# Mutating a minibinder against a surface-adhesin protein E-like domain

A tryptophan on a strand of the target, with two phenylalanines nearby, marked this site on a surface-adhesin protein E-like domain-containing protein from Trinickia dinghuensis. The binder was a 79-residue minibinder. All structures and outcomes here were predicted by computation, and none was measured.

Target sequence: MCASREAVRILQVLRNLLVMMAVITSTSRAYGADWLLAYKDRDGQTDYDRATMVRTGSIVKVWTRTDFMPPKRVAGFRELIGRMVTREIVDCSSRTPATGQETLFDGHLQAVFTWDGDPVFREVSPDSNGAALVMLMCD

Starting binder: QKKKEIELEFDDVDITIVVTLIDDNTVDLDVKTDDKGTKFNIFALESDDGTKFIIRIQNKDTGDKEQFEIPKDELVEEQ

Structure prediction before any mutation:
């Protein structure tokens, strides 16, 4: 009459493992970036992260990611640059962007340099990458 | 190809940057300073519309930063 106790304990262990797996999978969903295409040009592709975009009044803050295809020579660096990750700030009332923090990565995605200068809002030319970003964030 | 010489004072240091256009998207920077103790990161990126280079300067010791723009047409020789 002891076989039923062993089956109950096995079922309890399996239930506990399933609960632990469900908790792990639930928490992993909260951390993903959500990269969407912003624009392409002859040097590569730029995406923006919808998951971390913040809208406060007329100000939109977003991370962009530019992938160079192929990796690009940038004056001031010995390494070819394969990616830039940039904090963009868009003022939709004036329709001007500003660049905050910008990190450059080599062709193996190793961080090479981080620029953390004060953002300066700039006018953008029609049909420029900056104008495309403003349209995407503000319209 | 035309070289553009830029002289500026940044953090009490005189800096000379000679900018040369290598191709439509690429410049060379030759940097000279008169201060033995101060170190700078100096690099160039294209503007949003591809018509300018943005020169960025960072003092490694203080973290002070400055940037300015050079139109690409100032780097091309005229007839």
């Amino acid at each position: 009459m002891c076989a039923s106790r062993e089956a109950v304990r096995i079922l309890q262990v399996l239930r506990n493992l399933l609960v632990m797996m469900a908790v792990i999978t639930s928490t992993s969903r909260a951390y993903g970036a959500d990269w969407l295409l912003a624009y392409k040009d002859r040097d590569g592709q730029t995406d923006y992260d919808r998951a971390t975009m913040v809208r406060t009044g007329s100000i939109v803050k977003v991370w962009t990611r530019t992938d160079f295809m192929p990796p690009k020579r940038v004056a001031g660096f010995r390494e070819l640059i394969g990616r830039m990750v940039t904090r963009e700030i868009v003022d939709c009332s004036s329709r001007t962007p500003a660049t905050g923090q910008e990190t450059l990565f080599d062709g193996h995605l190793q961080a090479v340099f981080t620029w953390d200068g004060d953002p300066v809002f700039r006018e953008v030319s029609p049909d420029s990458n900056g104008a495309a970003l403003v349209m995407l964030m503000c319209d | 190809q035309k070289k553009k010489e830029i002289e500026l004072e940044f953090d009490d240091v005189d800096i000379t940057i000679v900018v040369t256009l290598i191709d439509d998207n690429t410049v060379d920077l030759d940097v000279k300073t008169d201060d033995k103790g101060t170190k700078f990161n100096i690099f160039a990126l294209e503007s949003d519309d591809g018509t300018k280079f943005i020169i960025r300067i960072q003092n490694k010791d203080t973290g002070d930063k400055e940037q300015f723009e050079i139109p690409k047409d100032e780097l091309v020789e005229e007839q």

Each design was made from the running best, initially the starting binder, and compared with it. Mutated positions always belong to the binder.

## Alanine 44 to lysine

Ala44, on the binder's fourth strand, shared a backbone hydrogen bond with target Ala75. For the lysine variant, predicted binding was far worse. No reliable pose emerged, perhaps because a long, charged side chain did not fit where the backbones met.

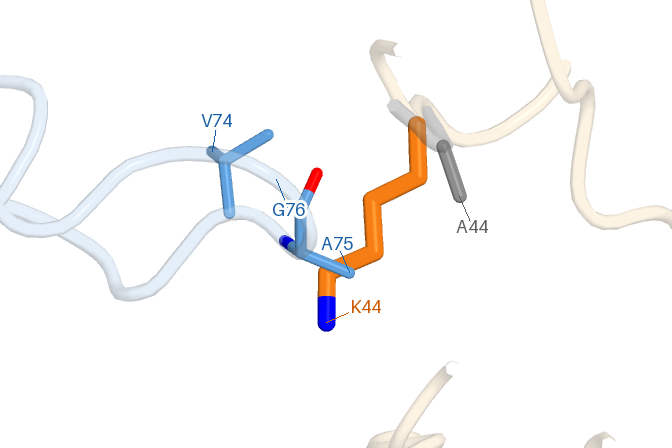
Alanine 44 to lysine, laid onto the earlier pose near target Val74, Ala75 and Gly76, with the old side chain gray, the new orange and target residues blue. These views use one predicted model apiece and draw its polar contacts as dashes; the discussion ignores those that don't recur across predictions.

## Asparagine 25 to aspartate, leucine 45 to tyrosine, aspartate 48 to glutamine

Loop residue Asn25 rested against target Arg42, and strand residue Leu45 grazed target Val74, Met84 and Glu102. Asp48, in another loop, paired with target Arg122 and touched Gly130. Given these mutations, predicted binding dropped sharply.

Asp25 paired with target Lys72 but approached the like-charged Asp43, and Tyr45 met target Glu102. Gln48 traded the salt bridge for contacts with target Glu88 and Pro97. Repulsion and the lost bridge may both have mattered.

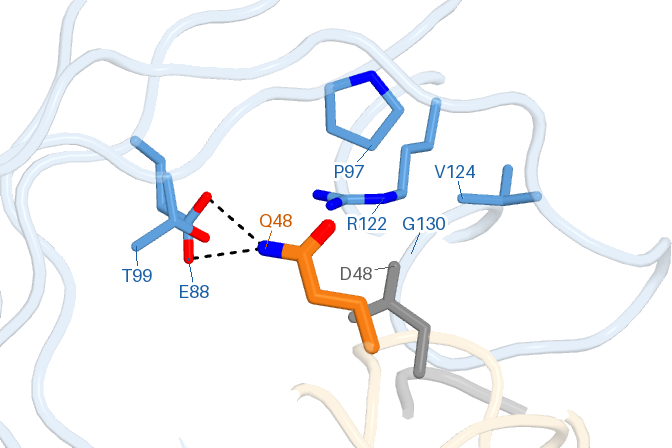
Aspartate 48 to glutamine, with target Glu88, Pro97 and Arg122.

## Aspartate 48 to glutamate

Asp48, the partner of target Arg122, was lengthened without changing its charge. Modelled recognition of the target was poorer than in the running best. Glu48 kept the bridge, touched target Asn129 and hydrogen-bonded to the Gly130 backbone, so the contacts did not explain the loss.

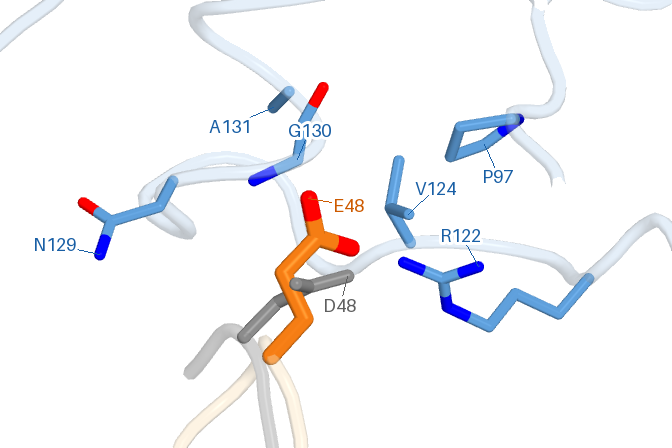
Aspartate 48 to glutamate, with target Arg122, Asn129 and Gly130.

## Leucine 29 to phenylalanine, asparagine 41 to tyrosine, lysine 65 to tyrosine

On the binder's strands, Leu29 touched target Ala75, Asn41 touched Phe113, and Lys65 lay along Trp115, Asp116 and Gly117. The variant showed poorer predicted binding. Phe29 and Tyr41 found no new partners, while Tyr65 left target Asp116 and hydrogen-bonded to Asp118. Removing a positive charge near these aspartates may have hurt.

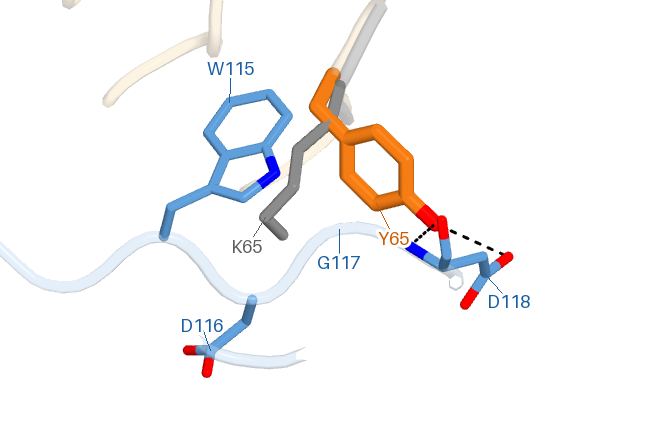
Lysine 65 to tyrosine, with target Trp115, Asp116, Gly117 and Asp118.

## Aspartate 49 to glutamate, glutamine 58 to glutamate

Loop residue Asp49 hydrogen-bonded to target Ser125, and strand residue Gln58 leaned on target Phe113. The predicted binding outlook for this pair was negative. Glu49 shifted to target Ser128, losing the hydrogen bond, and Glu58 put a charge against Phe113. Either could have outweighed a new bridge from binder Lys65 to target Asp116.

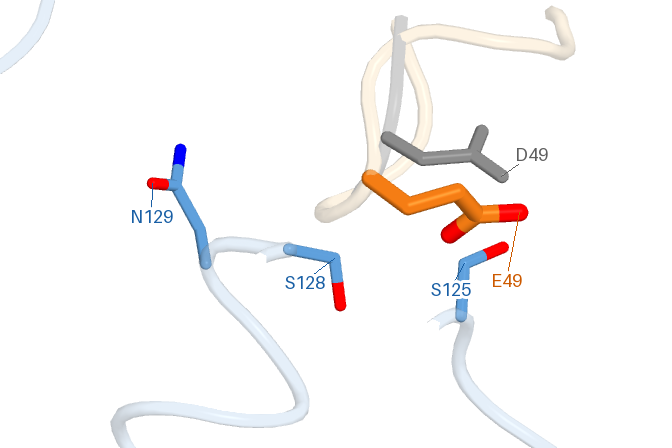
Aspartate 49 to glutamate, with target Ser125, Ser128 and Asn129.

## Asparagine 25 to leucine, phenylalanine 43 to leucine, lysine 65 to arginine

Asn25 touched target Arg42, and Lys65 lay along target Trp115 to Gly117. Phe43, on the fourth strand, nestled against target Phe77, Phe113 and Trp115. These mutations were expected to weaken the complex greatly. The binder had no dependable placement; losing the ring at 43 was a plausible but unisolated cause.

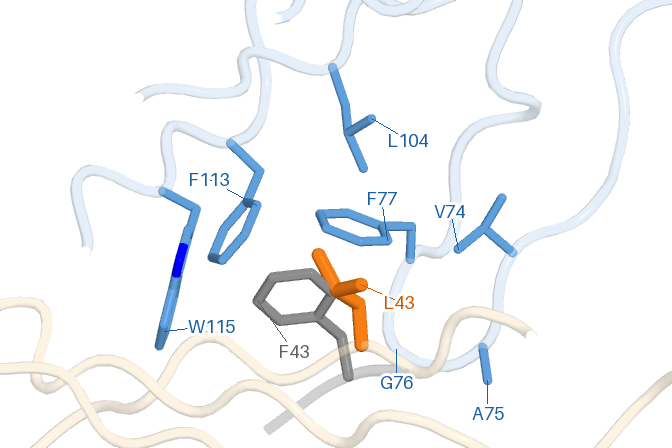
Phenylalanine 43 to leucine, with target Phe77, Phe113 and Trp115.

## Asparagine 41 to valine

Asn41 held a polar amide against target Phe113. For the valine variant, the interface was predicted to bind better. Val41 reached target Phe77 as well as Phe113. Valine is nonpolar and favors strands, which probably suited this aromatic patch. This design became the running best.

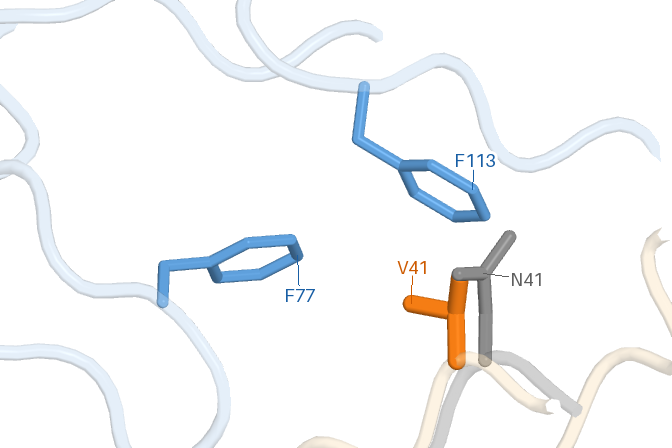
Asparagine 41 to valine, with target Phe77 and Phe113.

## Valine 41 to leucine, leucine 45 to glutamine, arginine 56 to isoleucine

Val41 touched both target phenylalanines, and Leu45 brushed target Val74, Met84 and Glu102. Arg56, on the fifth strand, bridged to target Glu102 and lay against Trp115. Computed binding fell steeply.

The binder adopted another pose, with Leu41 on target Val74 and Met84, Gln45 hydrogen-bonded to Lys72, and Ile56 scarcely reaching Asp43. The mutations together apparently undermined the original arrangement.

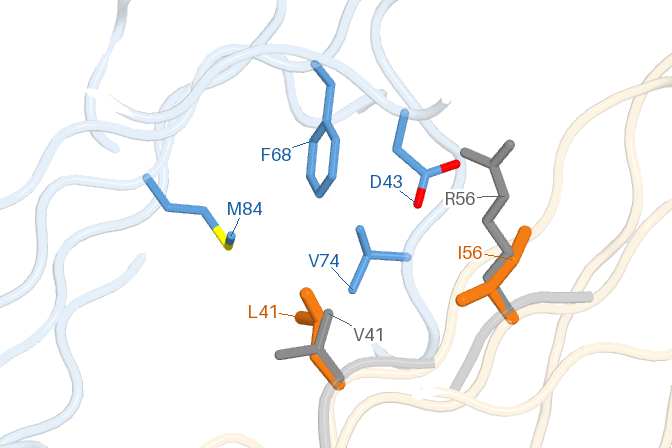
Valine 41 to leucine and arginine 56 to isoleucine, with the old binder laid onto the new pose near target Asp43, Val74 and Met84.

## Arginine 56 to leucine

Arg56, which engaged target Glu102 and Trp115, was now changed alone. Predicted recognition was far poorer than in the running best. Leu56 still touched Trp115 but could not pair with Glu102, suggesting that the charge mattered. A new bridge from binder Asp28 to target Arg73 did not compensate.

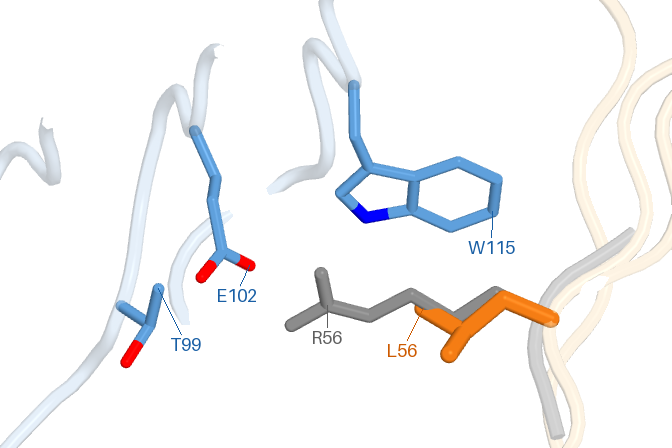
Arginine 56 to leucine, with target Glu102 and Trp115.

## Lysine 52 to serine, glutamine 67 to glutamate, glutamate 74 to aspartate

Lys52 and Glu74 had no lasting target contacts, while Gln67, on the sixth strand, skimmed target Trp115. The variant showed better predicted binding.

Glu67 touched target Val120 and formed a salt bridge with Arg122, as binder Asp48 left that arginine for target Pro97. Ser52 and Asp74 made no steady contact. The new bridge was the likeliest contributor, though not isolated here. All three mutations were carried forward.

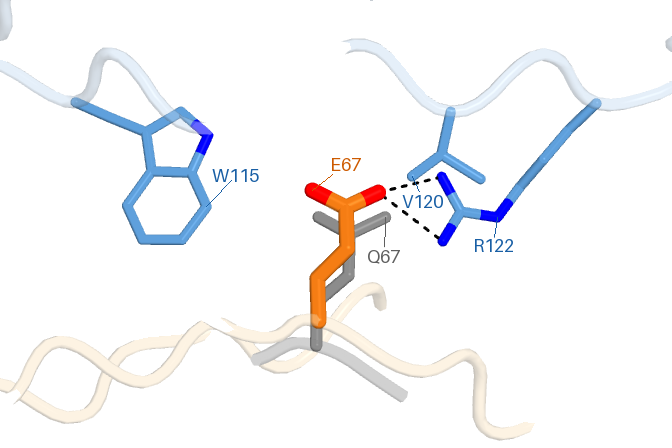
Glutamine 67 to glutamate, with target Trp115, Val120 and Arg122.

## Phenylalanine 43 to tyrosine

Phe43 sat against target Phe77, Phe113 and Trp115. With tyrosine, the computed binding outlook was about neutral. Tyr43 kept the same partners, so its hydroxyl seemed tolerated but unhelpful. The running best retained phenylalanine.

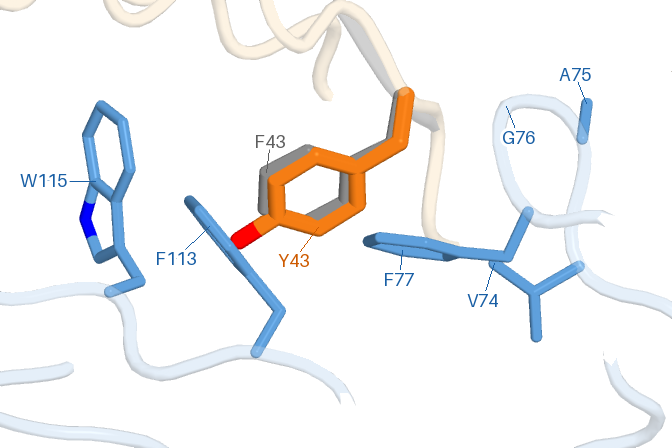
Phenylalanine 43 to tyrosine, with target Phe77, Phe113 and Trp115.

## Phenylalanine 53 to tryptophan, glutamate 66 to lysine

Both were strand residues: Phe53 had no persistent target contact, and Glu66 only grazed target Trp115. The pair was expected to strengthen the complex. Neither new residue gained a partner, although binder Asp28 bridged to target Arg73. The effect may have been indirect, since local contacts did not explain it. Both mutations joined the running best.

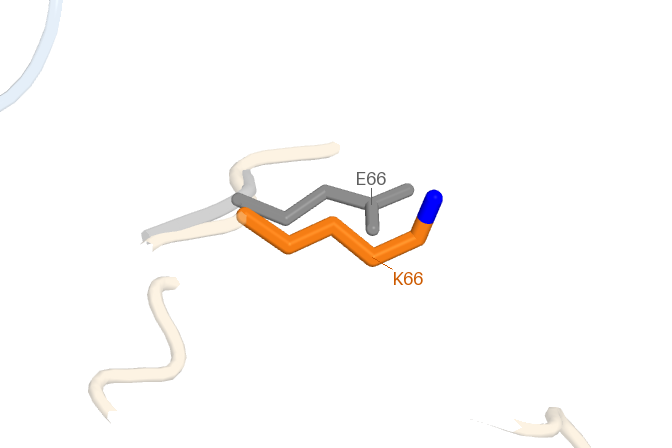
Glutamate 66 to lysine, with no target residue close enough to draw.

## Threonine 26 to glutamine, valine 41 to asparagine, phenylalanine 43 to methionine

Thr26, on the third strand, brushed target Arg73, while Val41 and Phe43 covered the target's aromatic patch. For this variant, modelled binding was far worse. Gln26 settled against target Arg73, but Asn41 lost Phe77, and Met43 exchanged Trp115 for Leu104. Poorer coverage of the rings probably contributed.

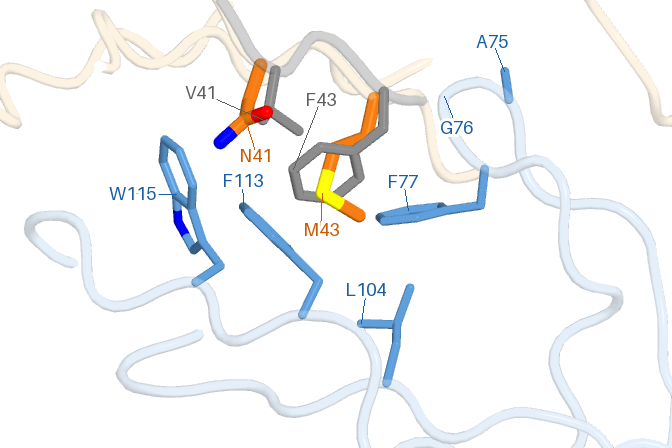
Phenylalanine 43 to methionine and valine 41 to asparagine, with target Phe77, Leu104, Phe113 and Trp115.

## Glutamate 67 to leucine

Glu67 touched target Val120 and paired with Arg122. Given leucine, predicted binding dropped sharply. Leu67 made only glancing contact with target Trp115 and Arg122, and the bridge from binder Asp28 to target Arg73 also vanished. This single mutation supported the inference that position 67 benefited from a negative charge.

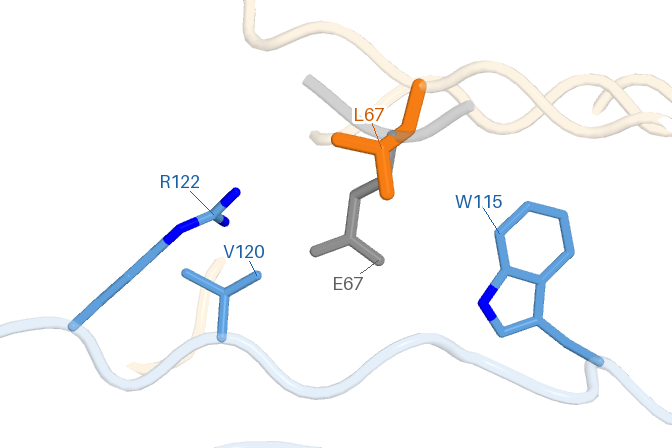
Glutamate 67 to leucine, with target Trp115, Val120 and Arg122.

## Phenylalanine 43 to histidine, aspartate 49 to lysine, arginine 56 to asparagine

Phe43 occupied the target's aromatic patch, Asp49 hydrogen-bonded to target Ser125, and Arg56 paired with target Glu102. Computed recognition was much poorer than in the running best. No trustworthy pose was found, plausibly because three separate anchors were disturbed at once.

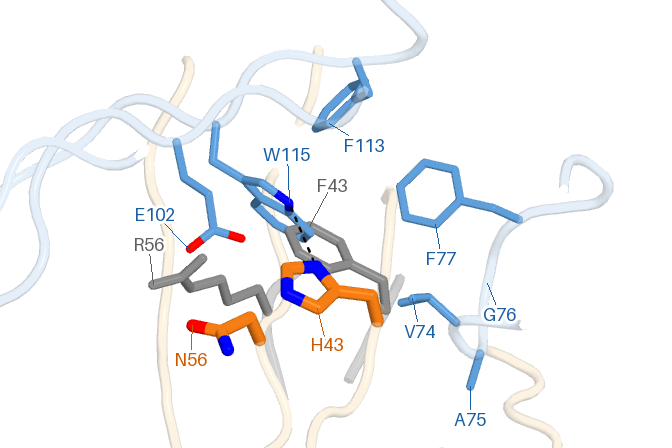
Phenylalanine 43 to histidine and arginine 56 to asparagine, with target Phe77, Glu102, Phe113 and Trp115.

## Aspartate 48 to tyrosine

Asp48 now touched target Pro97, shared a backbone hydrogen bond with Gly130, and sat near the like-charged Glu88. The tyrosine variant showed essentially unchanged predicted binding. Tyr48 hydrogen-bonded to target Glu88 and Thr99 and added packing against Ala98 and Leu133. Why this brought no gain was unclear, and the mutation was not kept.

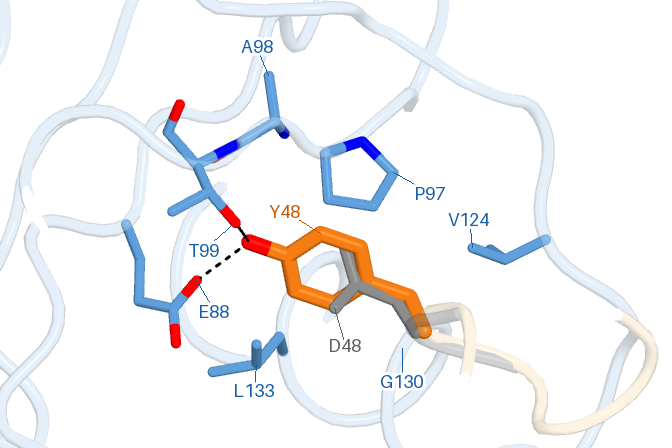
Aspartate 48 to tyrosine, with target Glu88, Pro97, Thr99 and Leu133.

## Threonine 26 to glutamate, aspartate 48 to tyrosine

Thr26 skimmed target Arg73, and Asp48 lay by target Glu88, Pro97 and Gly130. The predicted binding outlook was roughly neutral. Tyr48 made the same contacts as before. Glu26 leaned on target Arg73 while binder Asp28 lost its bridge there, possibly an even trade. Neither mutation was kept.

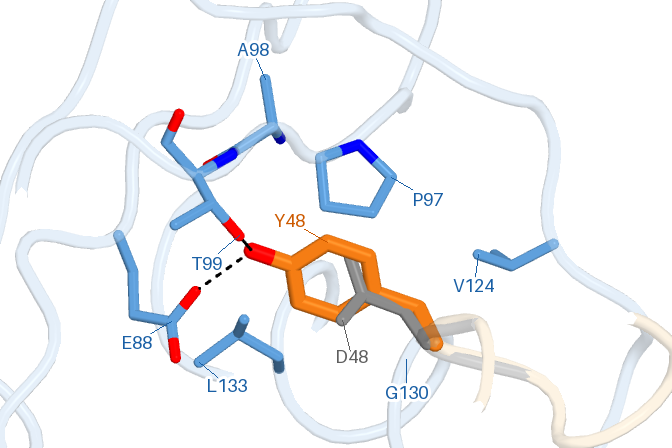
Aspartate 48 to tyrosine in the double mutant, with target Glu88, Pro97, Thr99 and Leu133.

## Phenylalanine 43 to valine

Phe43 spanned target Phe77, Phe113 and Trp115. Valine was expected to weaken the complex severely. Val43 fell short of Trp115, binder Val41 lost target Phe77, and binder Leu45 lost target Val74 and Met84. The large ring seemed to support its neighbors' packing as well as its own.

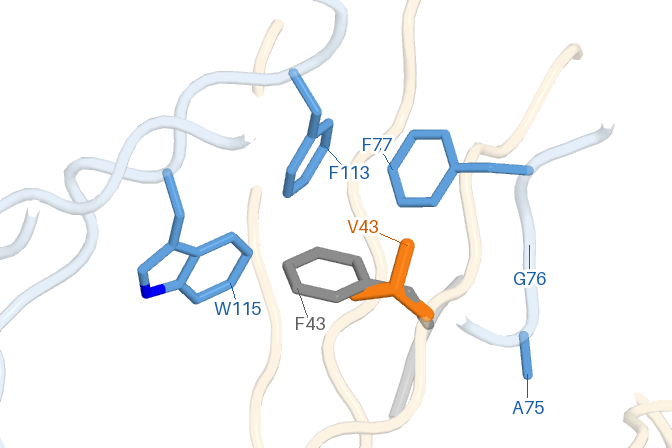
Phenylalanine 43 to valine, with target Phe77, Phe113 and Trp115.

## What the predictions favored

The overall best design carried Val41, Ser52, Trp53, Lys66, Glu67 and Asp74. Its predicted binding was far better than the starting binder's, and its interface was modelled with confidence.

Final binder: QKKKEIELEFDDVDITIVVTLIDDNTVDLDVKTDDKGTKFVIFALESDDGTSWIIRIQNKDTGDKKEFEIPKDDLVEEQ

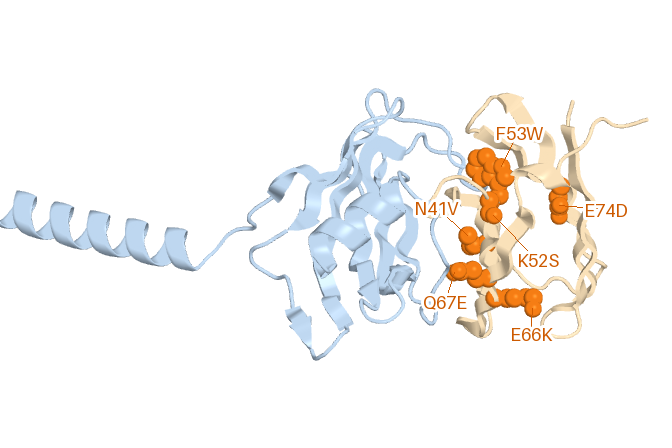
The final complex, with the target pale blue, the binder pale orange and side chains differing from the start as orange spheres.

The predictions favored an aromatic ring, phenylalanine or tyrosine, at binder position 43, against target Phe77, Phe113 and Trp115, with a small nonpolar valine beside it at 41. They also favored arginine at 56 for target Glu102 and glutamate at 67 for target Arg122. Alanine suited position 44, where the backbones met. Aspartate at 49 and lysine at 65 seemed worth keeping, though they were changed only alongside other residues.

The predictions argued against aliphatic side chains at 43, lysine at 44, and leucine in place of the charges at 56 or 67. Extra contacts at 48 brought no predicted gain, so covering the target's rings and matching its charges appeared to matter more than simply touching more of it.